# Refining a nanobody against an HPt domain protein

The target is an HPt domain-containing protein from Eubacteriales. The site of interest is mostly helical and mixes nonpolar side chains with polar and charged ones.

Target sequence: MTLKEFYAAVGGDYDATLNRIPKESMVLRFVKKYADDKTYAQLTEAVKAQDWETAFRASHTLKGVAQNLGFDGLYRAAFALTEEMRGGKPLTDTALYDAVTQQQQIVLDAVRQLA

Starting nanobody: QVQLVESGGGLVQPGGSLRLSCAASGFTPSFYSHLSMGWFRQAPGQGLEAVAAISAYDGSTYYADSVKGRFTISRDNSKNTLYLQMNSLRAEDTAVYYCAALFLGGGRSAADYDYWGQGTLVTVSS

A model of the two together, with the target as the first chain:
Amino acid sequence: MTLKEFYAAVGGDYDATLNRIPKESMVLRFVKKYADDKTYAQLTEAVKAQDWETAFRASHTLKGVAQNLGFDGLYRAAFALTEEMRGGKPLTDTALYDAVTQQQQIVLDAVRQLA
Amino acid sequence: QVQLVESGGGLVQPGGSLRLSCAASGFTPSFYSHLSMGWFRQAPGQGLEAVAAISAYDGSTYYADSVKGRFTISRDNSKNTLYLQMNSLRAEDTAVYYCAALFLGGGRSAADYDYWGQGTLVTVSS
């Protein structure tokens, strides 16, 4: 899988990402590093613990990381979840969280297939 | 091409103050604004110690217990610059101070950081 094919798989904008991270080698390094990023696990743990302030902060961080790396599918899902929890509000719609989980799996599967 | 350069180190008496700066070059303003930033220090014969950090995502800060209340981390994204205000300096603050940047997350371990400066020496002595 090429880096362009990776961005197609995650529903991202390859060209916009290169404007932000100007070398393709840097983009590749950070995309691969994302597989070790703990932000998604922190979100999942906070939701399970019903720690809504921590869940909001983790979702907000996940949104920012996804935006920085051009993971637009994950970004949109995390954006919606973040807005639902803004102010530390409890989750009332599991669909927004499930969408983040689905998009996270899409990203991780694509990262595993990068050459 | 990307580079972090520290400045503002020097010799200072106990109880004095210094302000360290870290200039980032080779980064677009957009890319710089997404970096979490930190200060580390290394005293002679010691390992790296995390001193302070600031998250790009929510602006939250971390301080080592040894510097809380004396040091303040801040940033000016319009100038691609990170600062460390060091007040009430003590002999044990003597170290080489390093600026570091992290693209993903808000780690406090040196191993998490992606970009490093060359360091600036701070000496606190009578």

All structures and binding effects here are computed, not measured. Numbering runs sequentially along each chain, without an antibody scheme. Each round modifies the working design, the best so far, in its binding loops (CDR1 to CDR3).

## Round 1

Binder Phe31 to Ser and Tyr57 to Gly remove two rings. Phe31 (CDR1) rests against target Ile21 and Met26, and Tyr57 (CDR2) against target Thr61, Gly64 and Val65.

Due to these substitutions, the predicted interaction is undermined, and both are dropped. No reliable pose emerges, perhaps because too much nonpolar surface is lost.

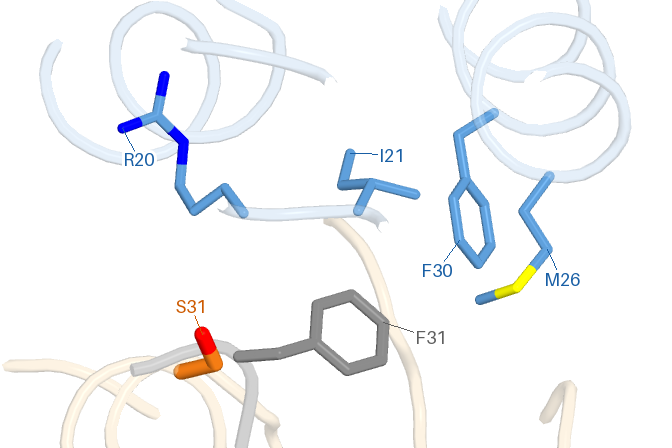
Phe31 to Ser is overlaid on the earlier pose, with the old side chain gray, the new one orange, and target Arg20, Ile21, Met26 and Phe30 blue. These views use one predicted model apiece and draw its polar contacts as dashes; the text follows the consensus of the predictions, so the two can differ.

## Round 2

Binder Asp58 to Trp accompanies Asp114 to Val. Asp58 (CDR2) grazes target Arg57, while Asp114 (CDR3) forms salt bridges with target Arg29 and Lys33 and touches target Phe30.

Swapped into the working design, the pair impairs predicted binding and is discarded. The new contacts are uncertain, but uncharged valine cannot form salt bridges, a plausible cost.

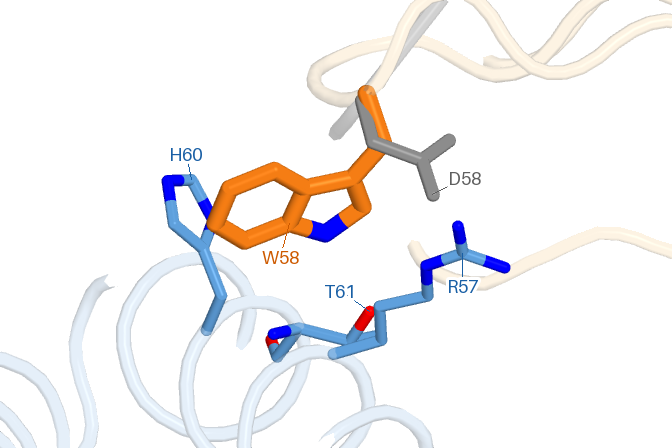
Asp58 to Trp is overlaid on the earlier pose near target Arg57, His60 and Thr61.

## Round 3

Binder Thr28 to Ile alters a CDR1 residue without steady contacts, and Asp114 to Glu lengthens the salt-bridging side chain.

Of the working design and this variant, the better predicted binder is the working design. The variant cannot be placed reliably. Glutamate keeps the charge, so reach may matter too, although Ile28 could share responsibility.

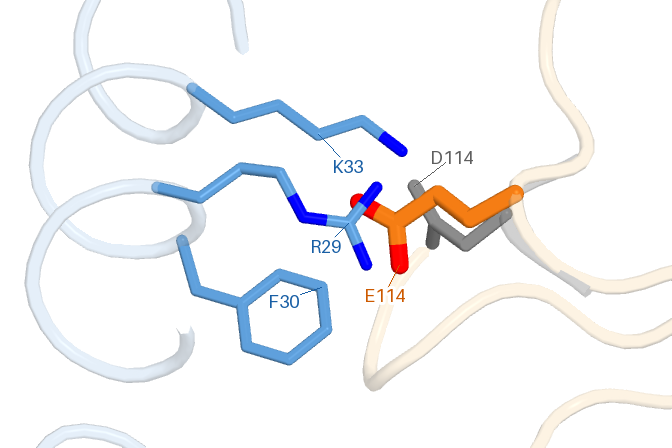
Asp114 to Glu is overlaid on the earlier pose beside target Arg29, Phe30 and Lys33.

## Round 4

The binder takes Ser30 to Tyr, Phe103 to Val and Tyr115 to Val. Ser30 (CDR1) has no steady partner. In CDR3, Phe103 sits among target Ile21, Phe30, Asn68 and Leu69, while Tyr115 touches target Phe30 and hydrogen-bonds to target Arg29.

These changes undermine the modelled interaction and are dropped. The pose is unresolved, possibly because valines cannot fill the space the rings occupy.

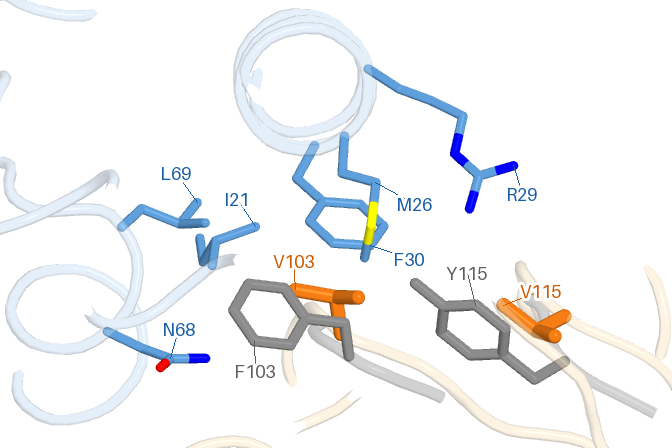
Phe103 to Val and Tyr115 to Val appear with target Ile21, Arg29, Phe30 and Leu69.

## Round 5

Binder Phe31 to Leu and Phe103 to Met replace both rings touching target Ile21, while Asp58 to Glu extends the acid near target Arg57.

Introduced into the working design, the trio impairs computed binding and is set aside. No dependable pose results, hinting that nonpolar character may not replace aromatic shape.

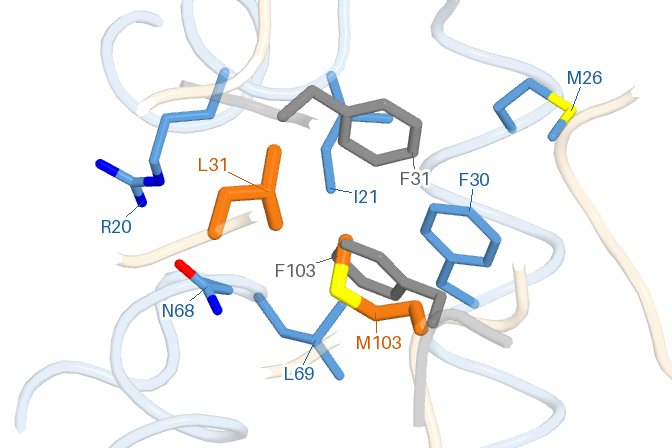
Phe103 to Met and Phe31 to Leu appear with target Ile21, Met26, Phe30 and Leu69.

## Round 6

Binder Tyr57 to Asp and Phe103 to Met, beside target Val65 and Phe30 respectively, join Leu104 to Val. Leu104 (CDR3) lies against target Lys33, Tyr34 and Leu69.

Between the two designs, the prediction favors the working design. The variant's placement is uncertain, and reduced packing at any of the three positions could be responsible.

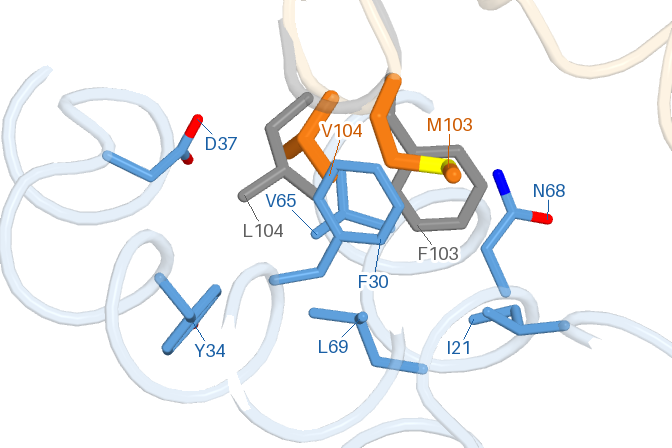
Leu104 to Val and Phe103 to Met are overlaid on the earlier pose near target Phe30, Tyr34 and Leu69.

## Round 7

The binder receives His34 to Phe, Tyr57 to Ser and Ser109 to Asp. His34 (CDR1) touches and hydrogen-bonds to target Asn68, Tyr57 covers target Thr61, Gly64 and Val65, and Ser109 (CDR3) lacks steady contacts.

Due to these substitutions, the predicted interaction is greatly reinforced, and the variant becomes the working design. The pose shifts: binder Phe34 now covers target Gly64 and Val65, while Ser57 and Asp109 make no steady contact. Target Asn68 gains a hydrogen bond from binder Ser30 and packing from Phe31, which leaves target Met26. Binder Phe103 trades target Ile21 and Asn68 for a backbone hydrogen bond to target Lys33. Removing the bulky tyrosine may let the loops settle better, but no substitution is tested alone.

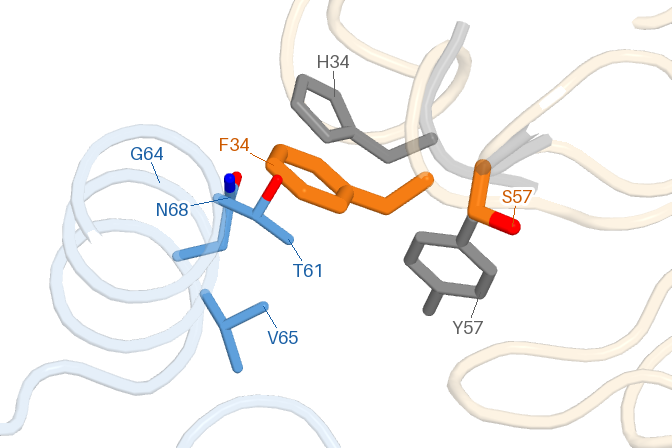
His34 to Phe and Tyr57 to Ser appear near target Thr61, Gly64, Val65 and Asn68, with the old binder overlaid on the new pose.

## Round 8

Binder Thr28 to Tyr accompanies Phe103 to Leu. Thr28 now brushes target Asn68, and Phe103 meets target Phe30 and Leu69 while its backbone bonds to target Lys33.

Swapped into the working design, the pair sharply impairs predicted binding and is discarded. No credible pose remains. Leucine may fit the nonpolar patch poorly, or tyrosine may crowd the edge.

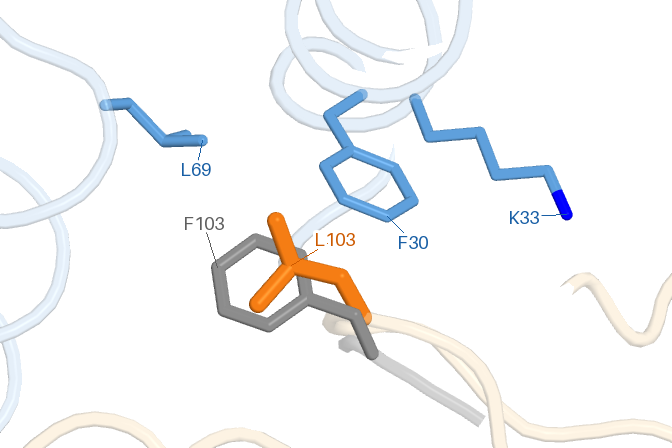
Phe103 to Leu appears with target Phe30, Lys33 and Leu69.

## Round 9

Binder Phe103 to Met and Asp114 to Phe change two neighbors of target Phe30, the second also paired with target Arg29 and Lys33.

Of the two designs, the working design is by far the better predicted binder. The variant has no settled pose, plausibly because two positive target residues lose their negative partner.

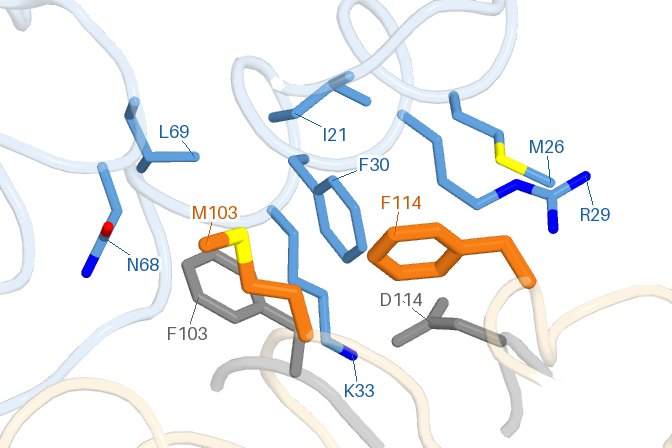
Phe103 to Met and Asp114 to Phe appear with target Arg29, Phe30, Lys33 and Leu69.

## Round 10

The binder takes Met37 to Leu, Phe103 to Met and Tyr113 to Ile. Met37 (CDR1) has no steady contact, Phe103 lies against target Phe30 and Leu69, and Tyr113 (CDR3) skims target Arg29.

Owing to these changes, the modelled interaction is undermined, and none is kept. Binder Met103 retains the ring's partners and adds target Asn68, and the backbones of binder Ile113 and Leu104 bond to target Arg29 and Lys33, respectively. However, binder Ser30 and Phe31 release target Asn68, and Phe34 exchanges target Val65 for Asn68. The CDR1 losses may outweigh the gains.

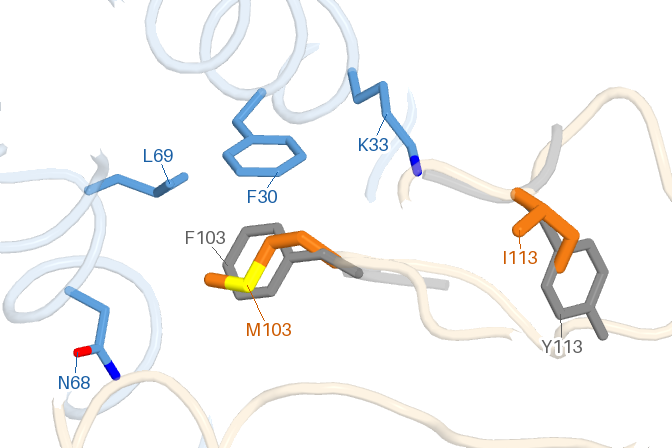
Phe103 to Met and Tyr113 to Ile appear with target Phe30, Lys33, Asn68 and Leu69.

## Round 11

Binder Phe34 to Trp enlarges the ring on target Gly64 and Val65, while Asp114 to Phe replaces the partner of target Arg29 and Lys33.

Placed in the working design, the pair severely impairs computed binding and is dropped. With no trustworthy pose, lost salt bridges and crowding both remain possible causes.

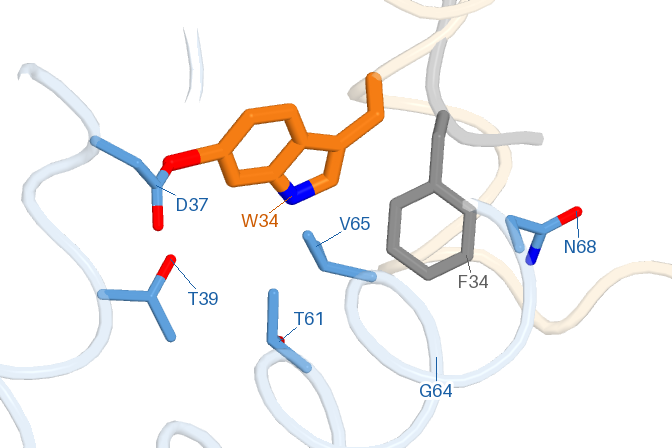
Phe34 to Trp appears with target Thr61, Gly64, Val65 and Asn68.

## Round 12

Binder Phe34 to Thr shrinks the residue on target Gly64 and Val65. Leu104 to Phe enlarges one now touching target Lys33, Tyr34, Asp37 and Val65.

Of the two designs, the prediction strongly prefers the working design. The variant's contacts are unresolved. Threonine may cover too little surface, or the ring may not fit leucine's space.

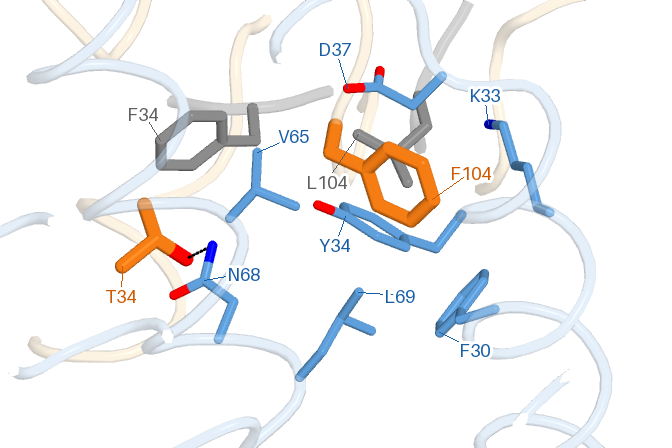
Leu104 to Phe and Phe34 to Thr appear with target Lys33, Tyr34, Asp37 and Val65.

## Round 13

Binder Ser30 to Ile accompanies Tyr115 to Gln. Ser30 hydrogen-bonds to target Asn68, and Tyr115 now rests on target Met26 and Phe30.

Due to this pair, the predicted interaction is greatly undermined, so the working design stands. No reliable pose emerges, perhaps because isoleucine lacks the hydroxyl and glutamine the ring.

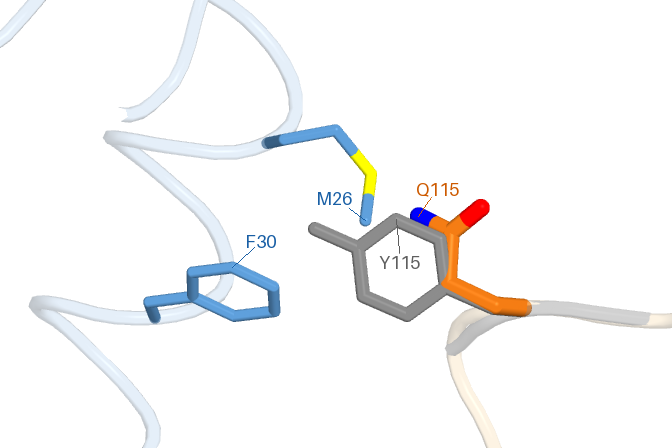
Tyr115 to Gln is overlaid on the earlier pose beside target Met26 and Phe30.

## Round 14

The binder receives Ser30 to Gln, Asp114 to Met and Tyr115 to Val. These alter, respectively, the hydrogen bond to target Asn68, the salt bridges, and the packing against target Met26 and Phe30.

Swapped into the working design, they greatly impair predicted binding and are discarded. The pose is uncertain, and losing charge and ring together probably contributes.

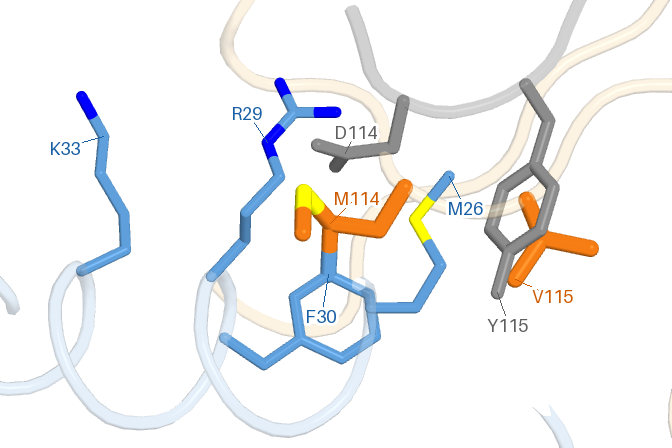
Asp114 to Met and Tyr115 to Val appear with target Met26, Arg29, Phe30 and Lys33.

## Round 15

Binder Phe34 to His restores the original residue where the ring covers target Gly64 and Val65. Gly106 to Asp changes a CDR3 position without steady contacts.

Of the two designs, the better predicted binder is the variant, which becomes the working design. Binder His34 touches target Gly64 and hydrogen-bonds to target Asn68, Asp106 finds no steady partner, and Leu104 loses target Asp37. Histidine may help by combining a flat ring with a polar contact, though its effect cannot be separated from Asp106's.

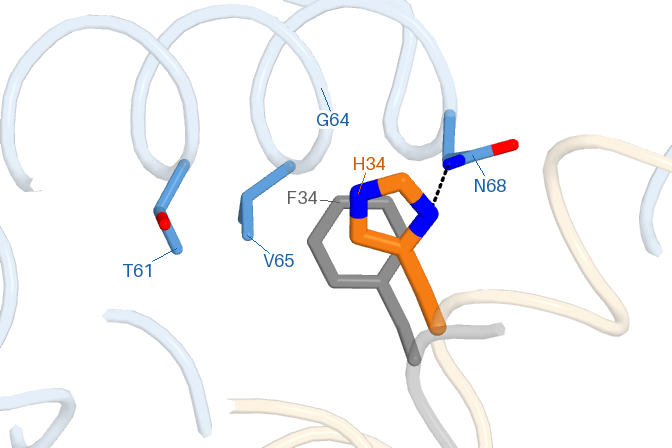
Phe34 to His appears with target Thr61, Gly64, Val65 and Asn68.

## What this target wants

The best design overall comes from round 15: QVQLVESGGGLVQPGGSLRLSCAASGFTPSFYSHLSMGWFRQAPGQGLEAVAAISASDGSTYYADSVKGRFTISRDNSKNTLYLQMNSLRAEDTAVYYCAALFLGDGRDAADYDYWGQGTLVTVSS

It carries Tyr57 to Ser, Gly106 to Asp and Ser109 to Asp, and is predicted to bind far better than the start, with moderate confidence in the interface. None of the three steadily touches the target, so their contacts do not explain the gain.

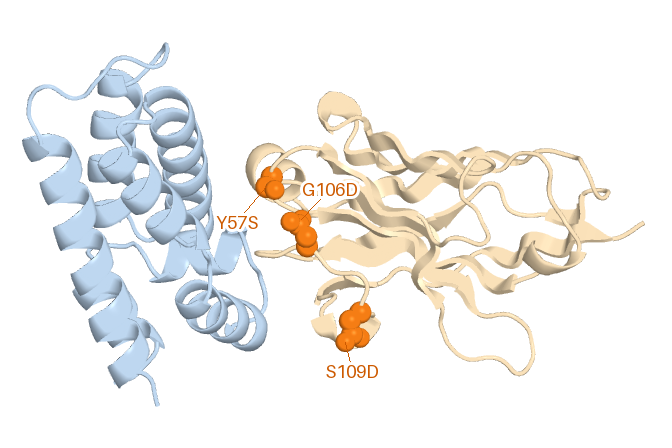
The final complex shows the target in pale blue and the binder in pale orange, with side chains that differ from the start as orange spheres.

The predictions favor aromatic binder residues at 31, 103 and 115 around target Phe30, reaching target Ile21, Leu69 and Met26, respectively. They favor a short acid at binder 114 for target Arg29 and Lys33, and leucine at 104 against target Lys33, Tyr34 and Val65. Binder Ser30 and His34 supply hydrogen bonds to target Asn68, framework Val2 touches target Pro22, and a small serine suffices at 57.

Because substitutions always come in groups, each preference is an inference. With that caution, the predictions argue against neutralizing or lengthening binder Asp114, removing the rings around target Phe30, resizing binder Leu104, or enlarging binder Ser30.